Student: The target is NADH-quinone oxidoreductase subunit NuoE: MQDNEHKRLVEMIDGYKGKEGSLIQLLLDLQSEFNWISKDTLQEISERLKIPRSRIYRIASFYEAMSLRPIGKHKVSVCMGTACQVRGSGMILDRTESKLKIKQGETTHDMRFTLKRVNCLGCCAIGPVMVVDDDYHGRVTSDRVERIIKKYD

The starting minibinder is: DKEEIERLLKEFEEKVKNAKSDKERYKIFLQYQAKFMEMAFNALEKLVPPSVSFLSENEEVKKLLKAAKKELEKIFKRMQEIQFKITQ

Structure prediction before any mutation:
């Protein structure tokens, strides 16, 4: 882990000191920032917040949206909320699976991309929405999927 | 419990109404999603002994996790409907 990433990790964890009952929010914030929750990250949380590792592991494993395994360099999220589905996100998900040659929830063999379907992202007005890392791509069409993915090494 | 869920959904709705961008609405969605996940986790912890892993092969634990996740999905669906109504 690079020094800047470690410094950011510590800042995020320390920001939750004294805020018991917010551990799930911390874990989600960390996953958003670093794309997954490593064993070293779990240990750092345990030491700094004085929470048993077993409890943190139970929370982190509770919901499939949290990742305890390394994921691809880039996370591709296709919104499958009701509004996005009406506007064709099912076709967008299908095209993305075809282009990456994986199903949602899987990681490409070269470890470049992990594909996830997500519930509503709060971006229904610009649906269908595809998010790559933190970049929001709205009004995605089937022909744009490949062009969007090509922007990411 | 049901009263707290309805209270949080009302809070969520008001914050989404006051949001000025899709990015802000996404952050609000994630914050309230975490609140509901925490409620479900706390309820689930009352039913599963601390010594038992949520990754257990025990069929009773698997059933409880599935039920908790199903209830969470219902709440997330209501959040999506609220947001869709506001943003159309």
């Amino acid at each position: 882990m690079q020094d800047n990433e470690h410094k950011r990790l510590v800042e995020m964890i320390d920001g939750y000191k004294g805020k018991e009952g917010s551990l799930i929010q911390l874990l989600l914030d960390l996953q958003s920032e670093f794309n997954w929750i490593s064993k070293d990250t779990l240990q750092e949380i345990s030491e700094r917040l004085k929470i048993p590792r077993s409890r943190i592991y139970r929370i982190a494993s509770f919901y499939e949206a949290m990742s305890l395994r390394p994921i691809g360099k880039h996370k591709v999220s296709v919104c499958m909320g009701t509004a996005c589905q009406v506007r064709g996100s099912g076709m967008i998900l299908d095209r993305t699976e075809s282009k990456l040659k994986i199903k949602q929830g899987e990681t490409t063999h070269d470890m470049r991309f992990t594909l996830k379907r997500v519930n509503c992202l709060g971006c229904c007005a610009i649906g269908p929405v595809m998010v790559v890392d933190d970049d929001y791509h709205g009004r995605v069409t089937s022909d744009r999927v490949e062009r969007i993915i090509k922007k990411y090494d | 419990d049901k009263e707290e869920i309805e209270r949080l959904l009302k809070e969520f709705e008001e914050k989404v109404k006051n949001a000025k961008s899709d990015k802000e609405r996404y952050k609000i969605f994630l914050q309230y999603q975490a609140k509901f996940m925490e409620m479900a986790f706390n309820a689930l912890e009352k039913l599963v002994p601390p010594s038992v892993s949520f990754l257990s092969e025990n069929e009773e634990v698997k059933k409880l996790l599935k039920a908790a996740k199903k209830e969470l999905e219902k709440i997330f669906k209501r959040m999506q409907e609220i947001q869709f109504k506001i943003t159309q």

Where do they meet?

Tutor: The binder's second helix, the following loop and its third helix surround target Phe62, with Arg55 and Arg58 alongside and further contacts near target Cys120. All structures and outcomes here are computed, not measured.

Student: Would the F54K+A68R mutant bind better or worse than the starting design?

Tutor: Worse, by prediction. Binder Phe54 lies against target Arg58 and Phe62, while binder Ala68 has no steady partner. The mutant has no reliable pose. Lysine near an arginine may be unwelcome, but neither substitution is tested alone.

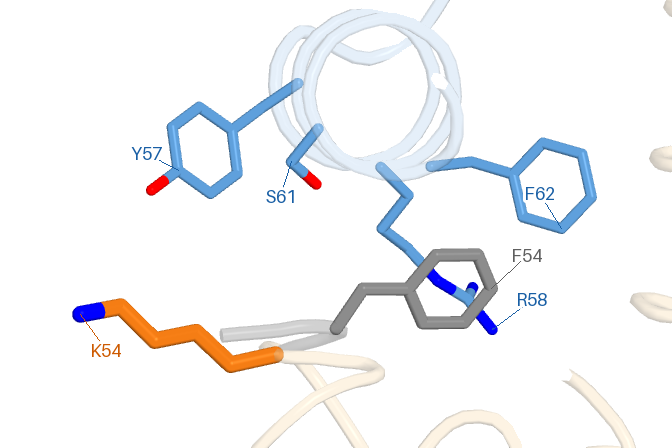
F54K beside target Arg58 and Phe62, with the old side chain gray, the new orange and target residues blue. Only one of the repeated predictions is pictured each time, with dashes for its possible hydrogen bonds; a bond that most other predictions lack is treated as absent in the text.

Student: Is Q80E expected to raise or lower affinity?

Tutor: Neither. On the third helix, glutamate keeps glutamine's contact with target Cys120, reaches Gly81 and hydrogen-bonds to Thr82. Binder Leu65 loses target Phe62, perhaps offsetting that.

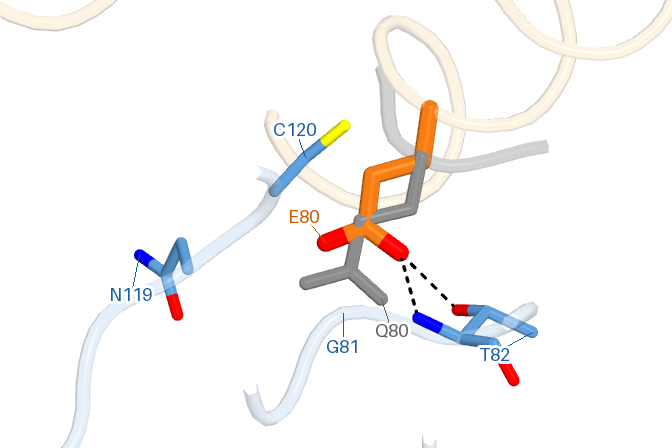
Q80E with target Gly81, Thr82 and Cys120.

Student: Is the binder worse after E45A?

Tutor: Yes, predicted binding is weaker, with no dependable placement. Glu45, on the second helix, forms salt bridges with target Arg55 and Arg58. Alanine cannot, so that charge pairing probably matters.

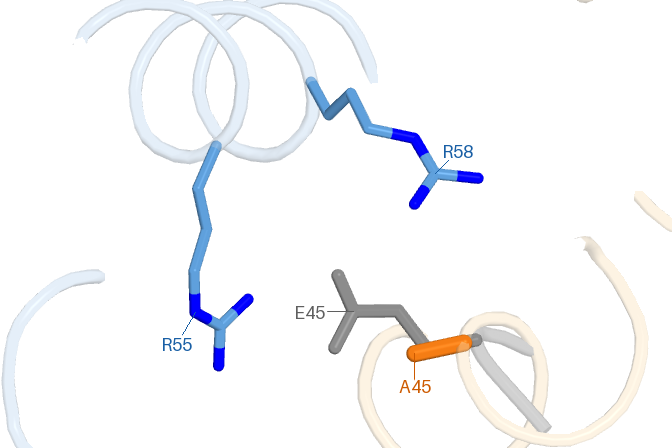
E45A laid onto the earlier pose, with target Arg55 and Arg58.

Student: Does D22L affect binding?

Tutor: It doesn't appear to in the predictions. Asp22, early in the second helix, only grazes target Cys123 and Ile126. Leucine rests on target Gly122 and Cys123, while binder Phe41 loses target Phe62.

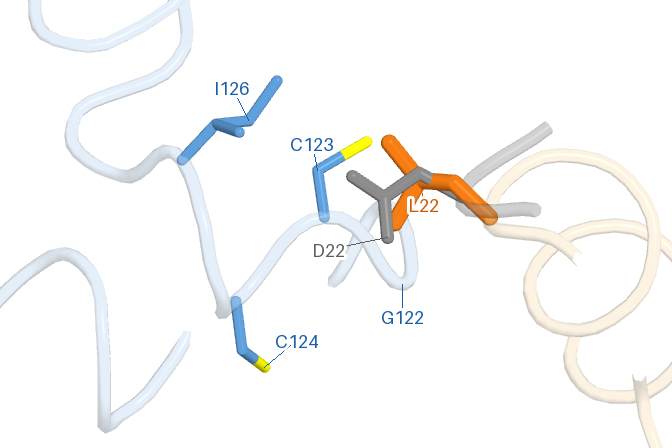
D22L with target Gly122, Cys123 and Ile126.

Student: How would the binder fare with D22G+A34K?

Tutor: It is predicted to be on par. Gly22 has no lasting contact. Further along that helix, Ala34 touches target Gln25, whereas lysine hydrogen-bonds to it and reaches target Leu28. Nearby contacts reshuffle without evident benefit.

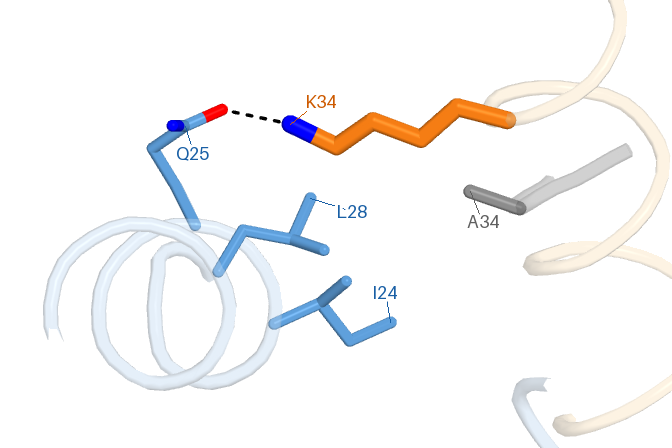
A34K with target Ile24, Gln25 and Leu28.

Student: Would P50D+F54L bind better or worse?

Tutor: Worse, in the prediction, and its pose is uncertain. In the binder's loop, Pro50 brushes target Arg58 and Phe54 covers Arg58 and Phe62. Losing either proline's rigidity or the aromatic ring could be responsible.

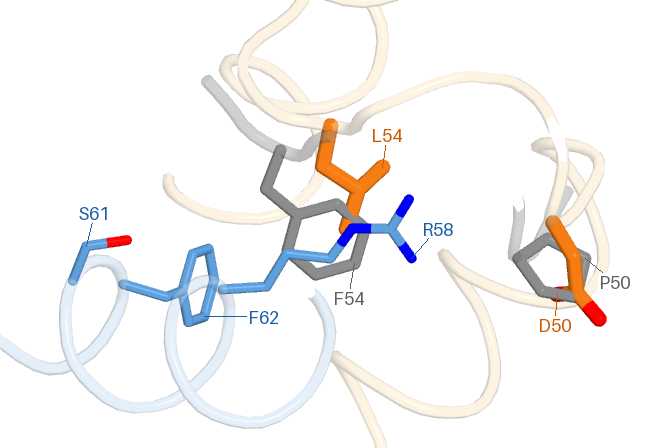
P50D+F54L with target Arg58, Ser61 and Phe62.

Student: Should F41M+K69Y enhance or reduce affinity?

Tutor: It is expected to reduce it, leaving no credible pose. Binder Phe41, on the second helix, nestles among target Arg55, Arg58, Ile59 and Phe62. Binder Lys69, on the third, touches target Tyr63 and hydrogen-bonds to Phe62's backbone. Either replacement could disrupt this patch.

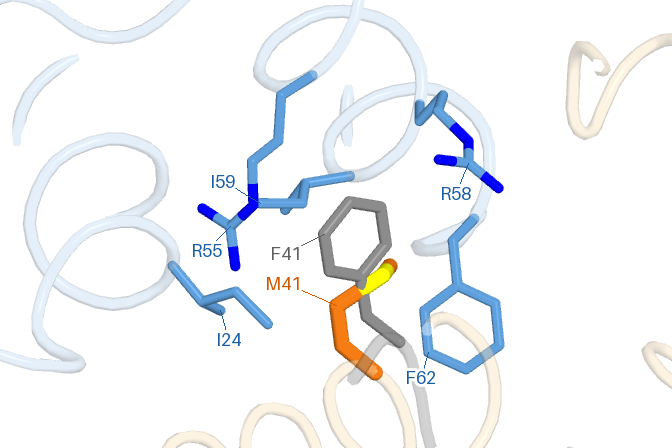
F41M with target Arg55, Arg58, Ile59 and Phe62.

Student: Is it a worse binder with F41G?

Tutor: Yes, by prediction, and it cannot be placed reliably. This isolates position 41: glycine removes the ring from that patch and may also loosen the helix.

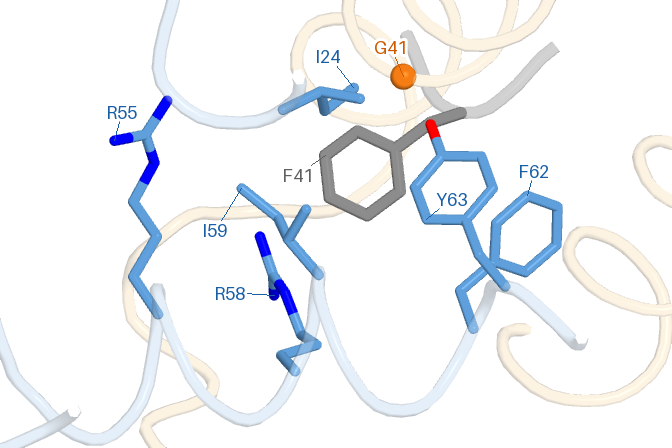
F41G with target Arg55, Arg58, Ile59 and Phe62.

Student: Does M37R+E45F change binding?

Tutor: It seems to: predicted binding weakens greatly, and no trustworthy pose emerges. The Glu45 salt bridges go, and a charge replaces second-helix Met37, which sits against target Ile24 and Tyr63. Both plausibly hurt.

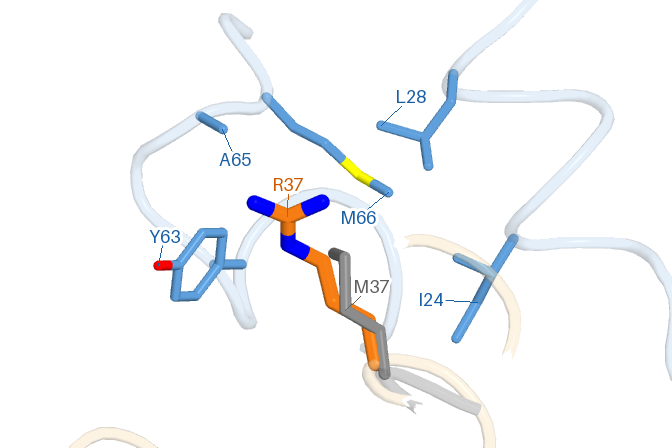
M37R laid onto the earlier pose, with target Ile24 and Tyr63.

Student: How would Q83Y fare?

Tutor: Better, by prediction, so it becomes the best design so far. Gln83, late in the third helix, hydrogen-bonds to target Gly122's backbone. With tyrosine the pose shifts: it bonds to target His109's backbone and lies against Met111. Binder Tyr26 joins it on both residues, and binder Asp22 meets target Asp110. The aromatic ring seems to suit this loop.

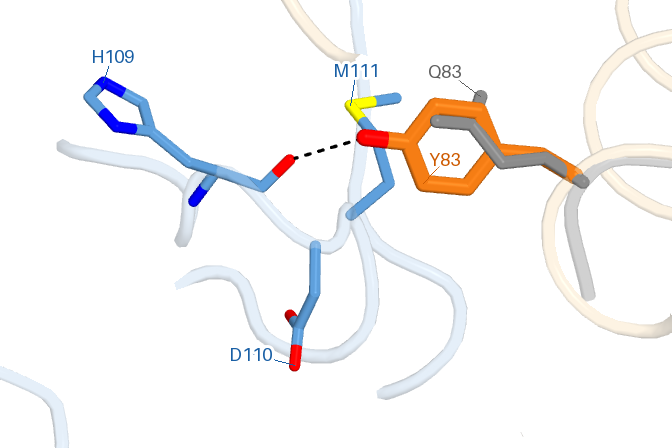
Q83Y with target His109, Asp110 and Met111, the old binder laid onto the new pose.

Student: Would adding L55M make it bind better or worse?

Tutor: Neither; the prediction is about the same. Both leucine and the similarly hydrophobic methionine at this loop position touch target Ser61, Glu64 and Ala65. Leucine stays.

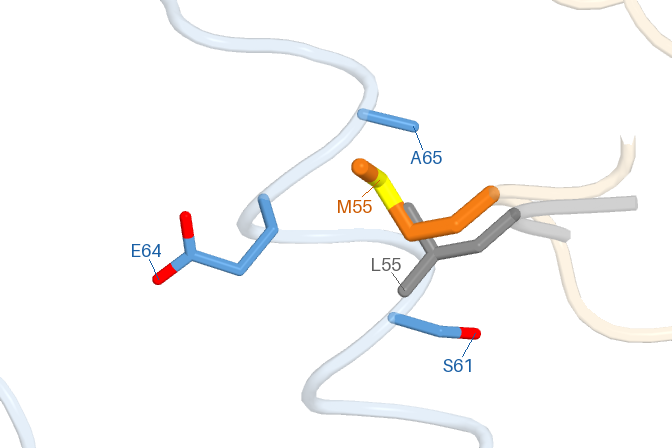
L55M with target Ser61, Glu64 and Ala65.

Student: Is F54E+Y83M expected to help or harm affinity?

Tutor: To harm it greatly, with no convincing pose. Two binder rings go together: Phe54 from target Arg58, Ser61 and Phe62, and Tyr83 from target His109 and Met111. Their shares cannot be separated.

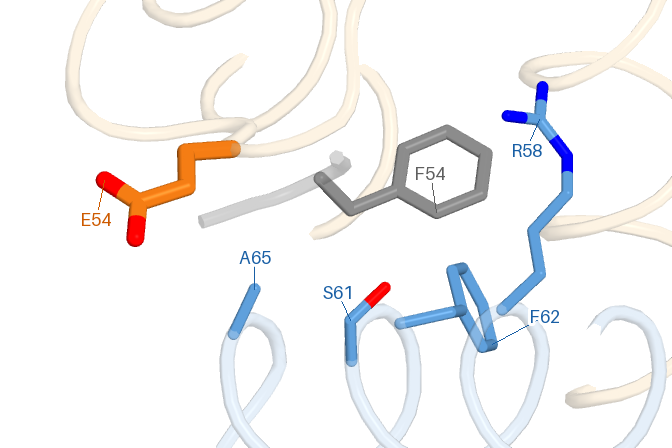
F54E laid onto the earlier pose, with target Arg58, Ser61 and Phe62.

Student: Is Q80E+F84L worse than the best design so far?

Tutor: Yes, it is predicted to bind worse. Binder Gln80 now hydrogen-bonds to target Ile71's backbone, which glutamate only skims, perhaps because it lacks an amide donor. Binder Phe84 contacts target Lys73, Met111 and Arg112; leucine touches Asp110 and Met111. Binder Tyr26 also leaves target His109 and Met111. Either substitution could be responsible.

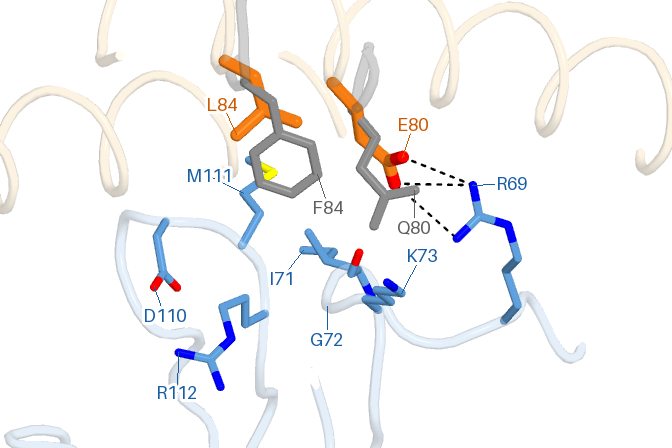
Q80E+F84L with target Ile71, Lys73, Asp110, Met111 and Arg112.

Student: Does Q33A+E38Q affect binding?

Tutor: It seems to: predicted binding improves, and both are carried forward. On the second helix, Gln33 hardly reaches target Leu28, Arg69 and Pro70, while the small alanine settles against Pro70. Gln38 keeps glutamate's contact and backbone hydrogen bond with target Ile24 and adds Gly21. Binder Glu45 loses its bridge to target Arg58, so the contacts only partly explain the gain.

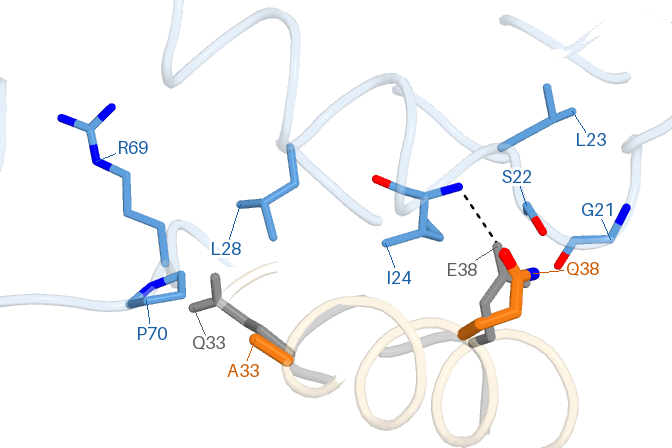
Q33A+E38Q with target Gly21, Ile24, Leu28 and Pro70.

Student: How would that design fare with Q38E+F84L?

Tutor: Likely better, by prediction, making this the best design so far. Restored Glu38 touches target Ile24 but gives up the hydrogen bond and Gly21. Leu84 keeps target Lys73 and Met111 but not Arg112. Meanwhile binder Met37 gains target Phe62 and Met66, and binder Tyr26 gains target Pro70. That repacking may be the benefit, though neither substitution earns sole credit.

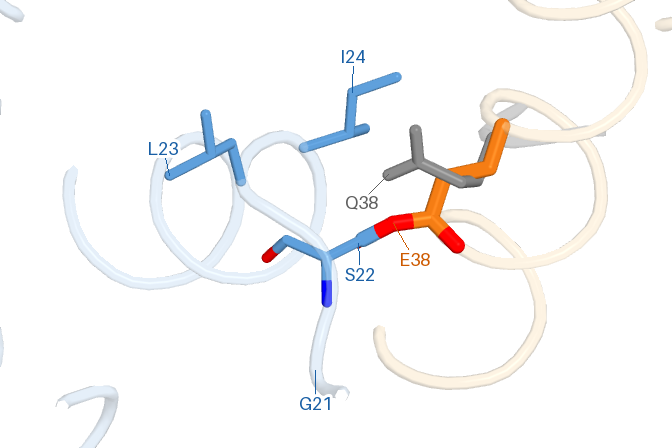
Q38E with target Gly21 and Ile24.

Student: Would A34S+F41Q bind better or worse?

Tutor: Worse, in the prediction. Serine keeps alanine's contacts with target Ile24 and Gln25. Binder Phe41 spans target Ile24, Arg55, Ile59 and Phe62, but glutamine retains only Phe62. Lost hydrophobic packing is the likelier cause, although it isn't isolated.

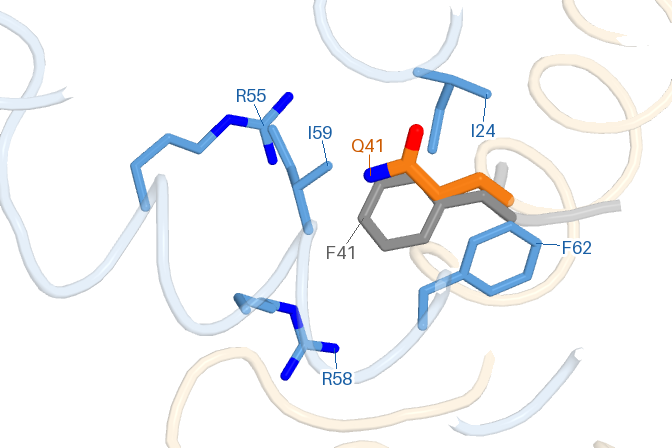
F41Q with target Ile24, Arg55, Ile59 and Phe62.

Student: Is Q80Y expected to enhance or reduce affinity?

Tutor: To reduce it sharply. Binder Gln80 hydrogen-bonds to the backbone of target Ile71 and Gly72. Tyrosine bonds to that of Arg69 and Ile71 and leans on Pro70 and Met111, while binder Tyr26 loses Pro70. The rings may compete, but the contacts don't explain so large a drop.

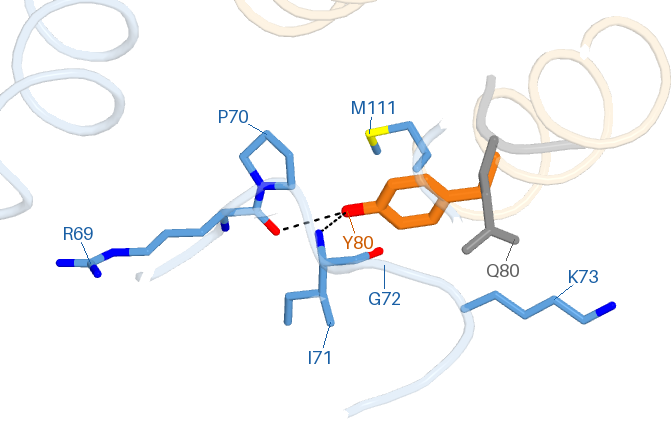
Q80Y with target Arg69, Pro70, Ile71, Gly72 and Met111.

Student: Which design is best overall?

Tutor: The one carrying Q33A+Q83Y+F84L, predicted to bind far better than the start, with a confidently modelled interface: DKEEIERLLKEFEEKVKNAKSDKERYKIFLQYAAKFMEMAFNALEKLVPPSVSFLSENEEVKKLLKAAKKELEKIFKRMQEIYLKITQ

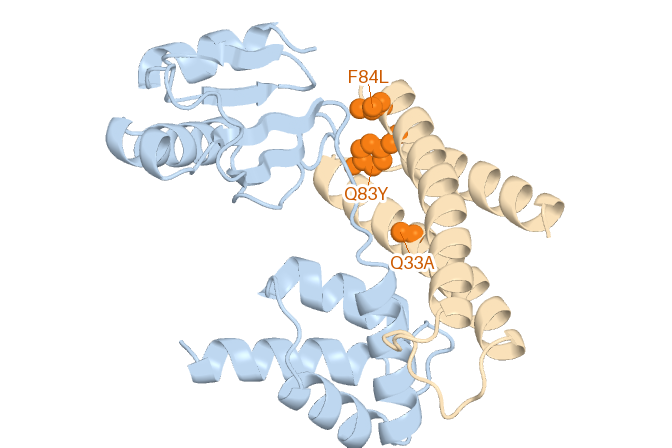
The final complex, target pale blue and binder pale orange, with side chains that differ from the start as orange spheres.

Student: What does this target want from a binder?

Tutor: The predictions favor hydrophobic cover around target Ile24 and Phe62, supplied by binder Met37, Phe41 and Phe54, and an acid at binder position 45 facing target Arg55 and Arg58. They favor Tyr83, with Tyr26 nearby, against target His109 and Met111, and Gln80's amide against the backbone of target Ile71 and Gly72. Ala33 and Leu84 belong to the best design, but their individual value is uncertain. Binder position 55 accepts leucine or methionine.

They argue against removing the ring at 41 or the charge at 45, and against tyrosine at 80. Replacing Phe54 or putting a charge at 37 also looks risky, though those changes only appear in pairs.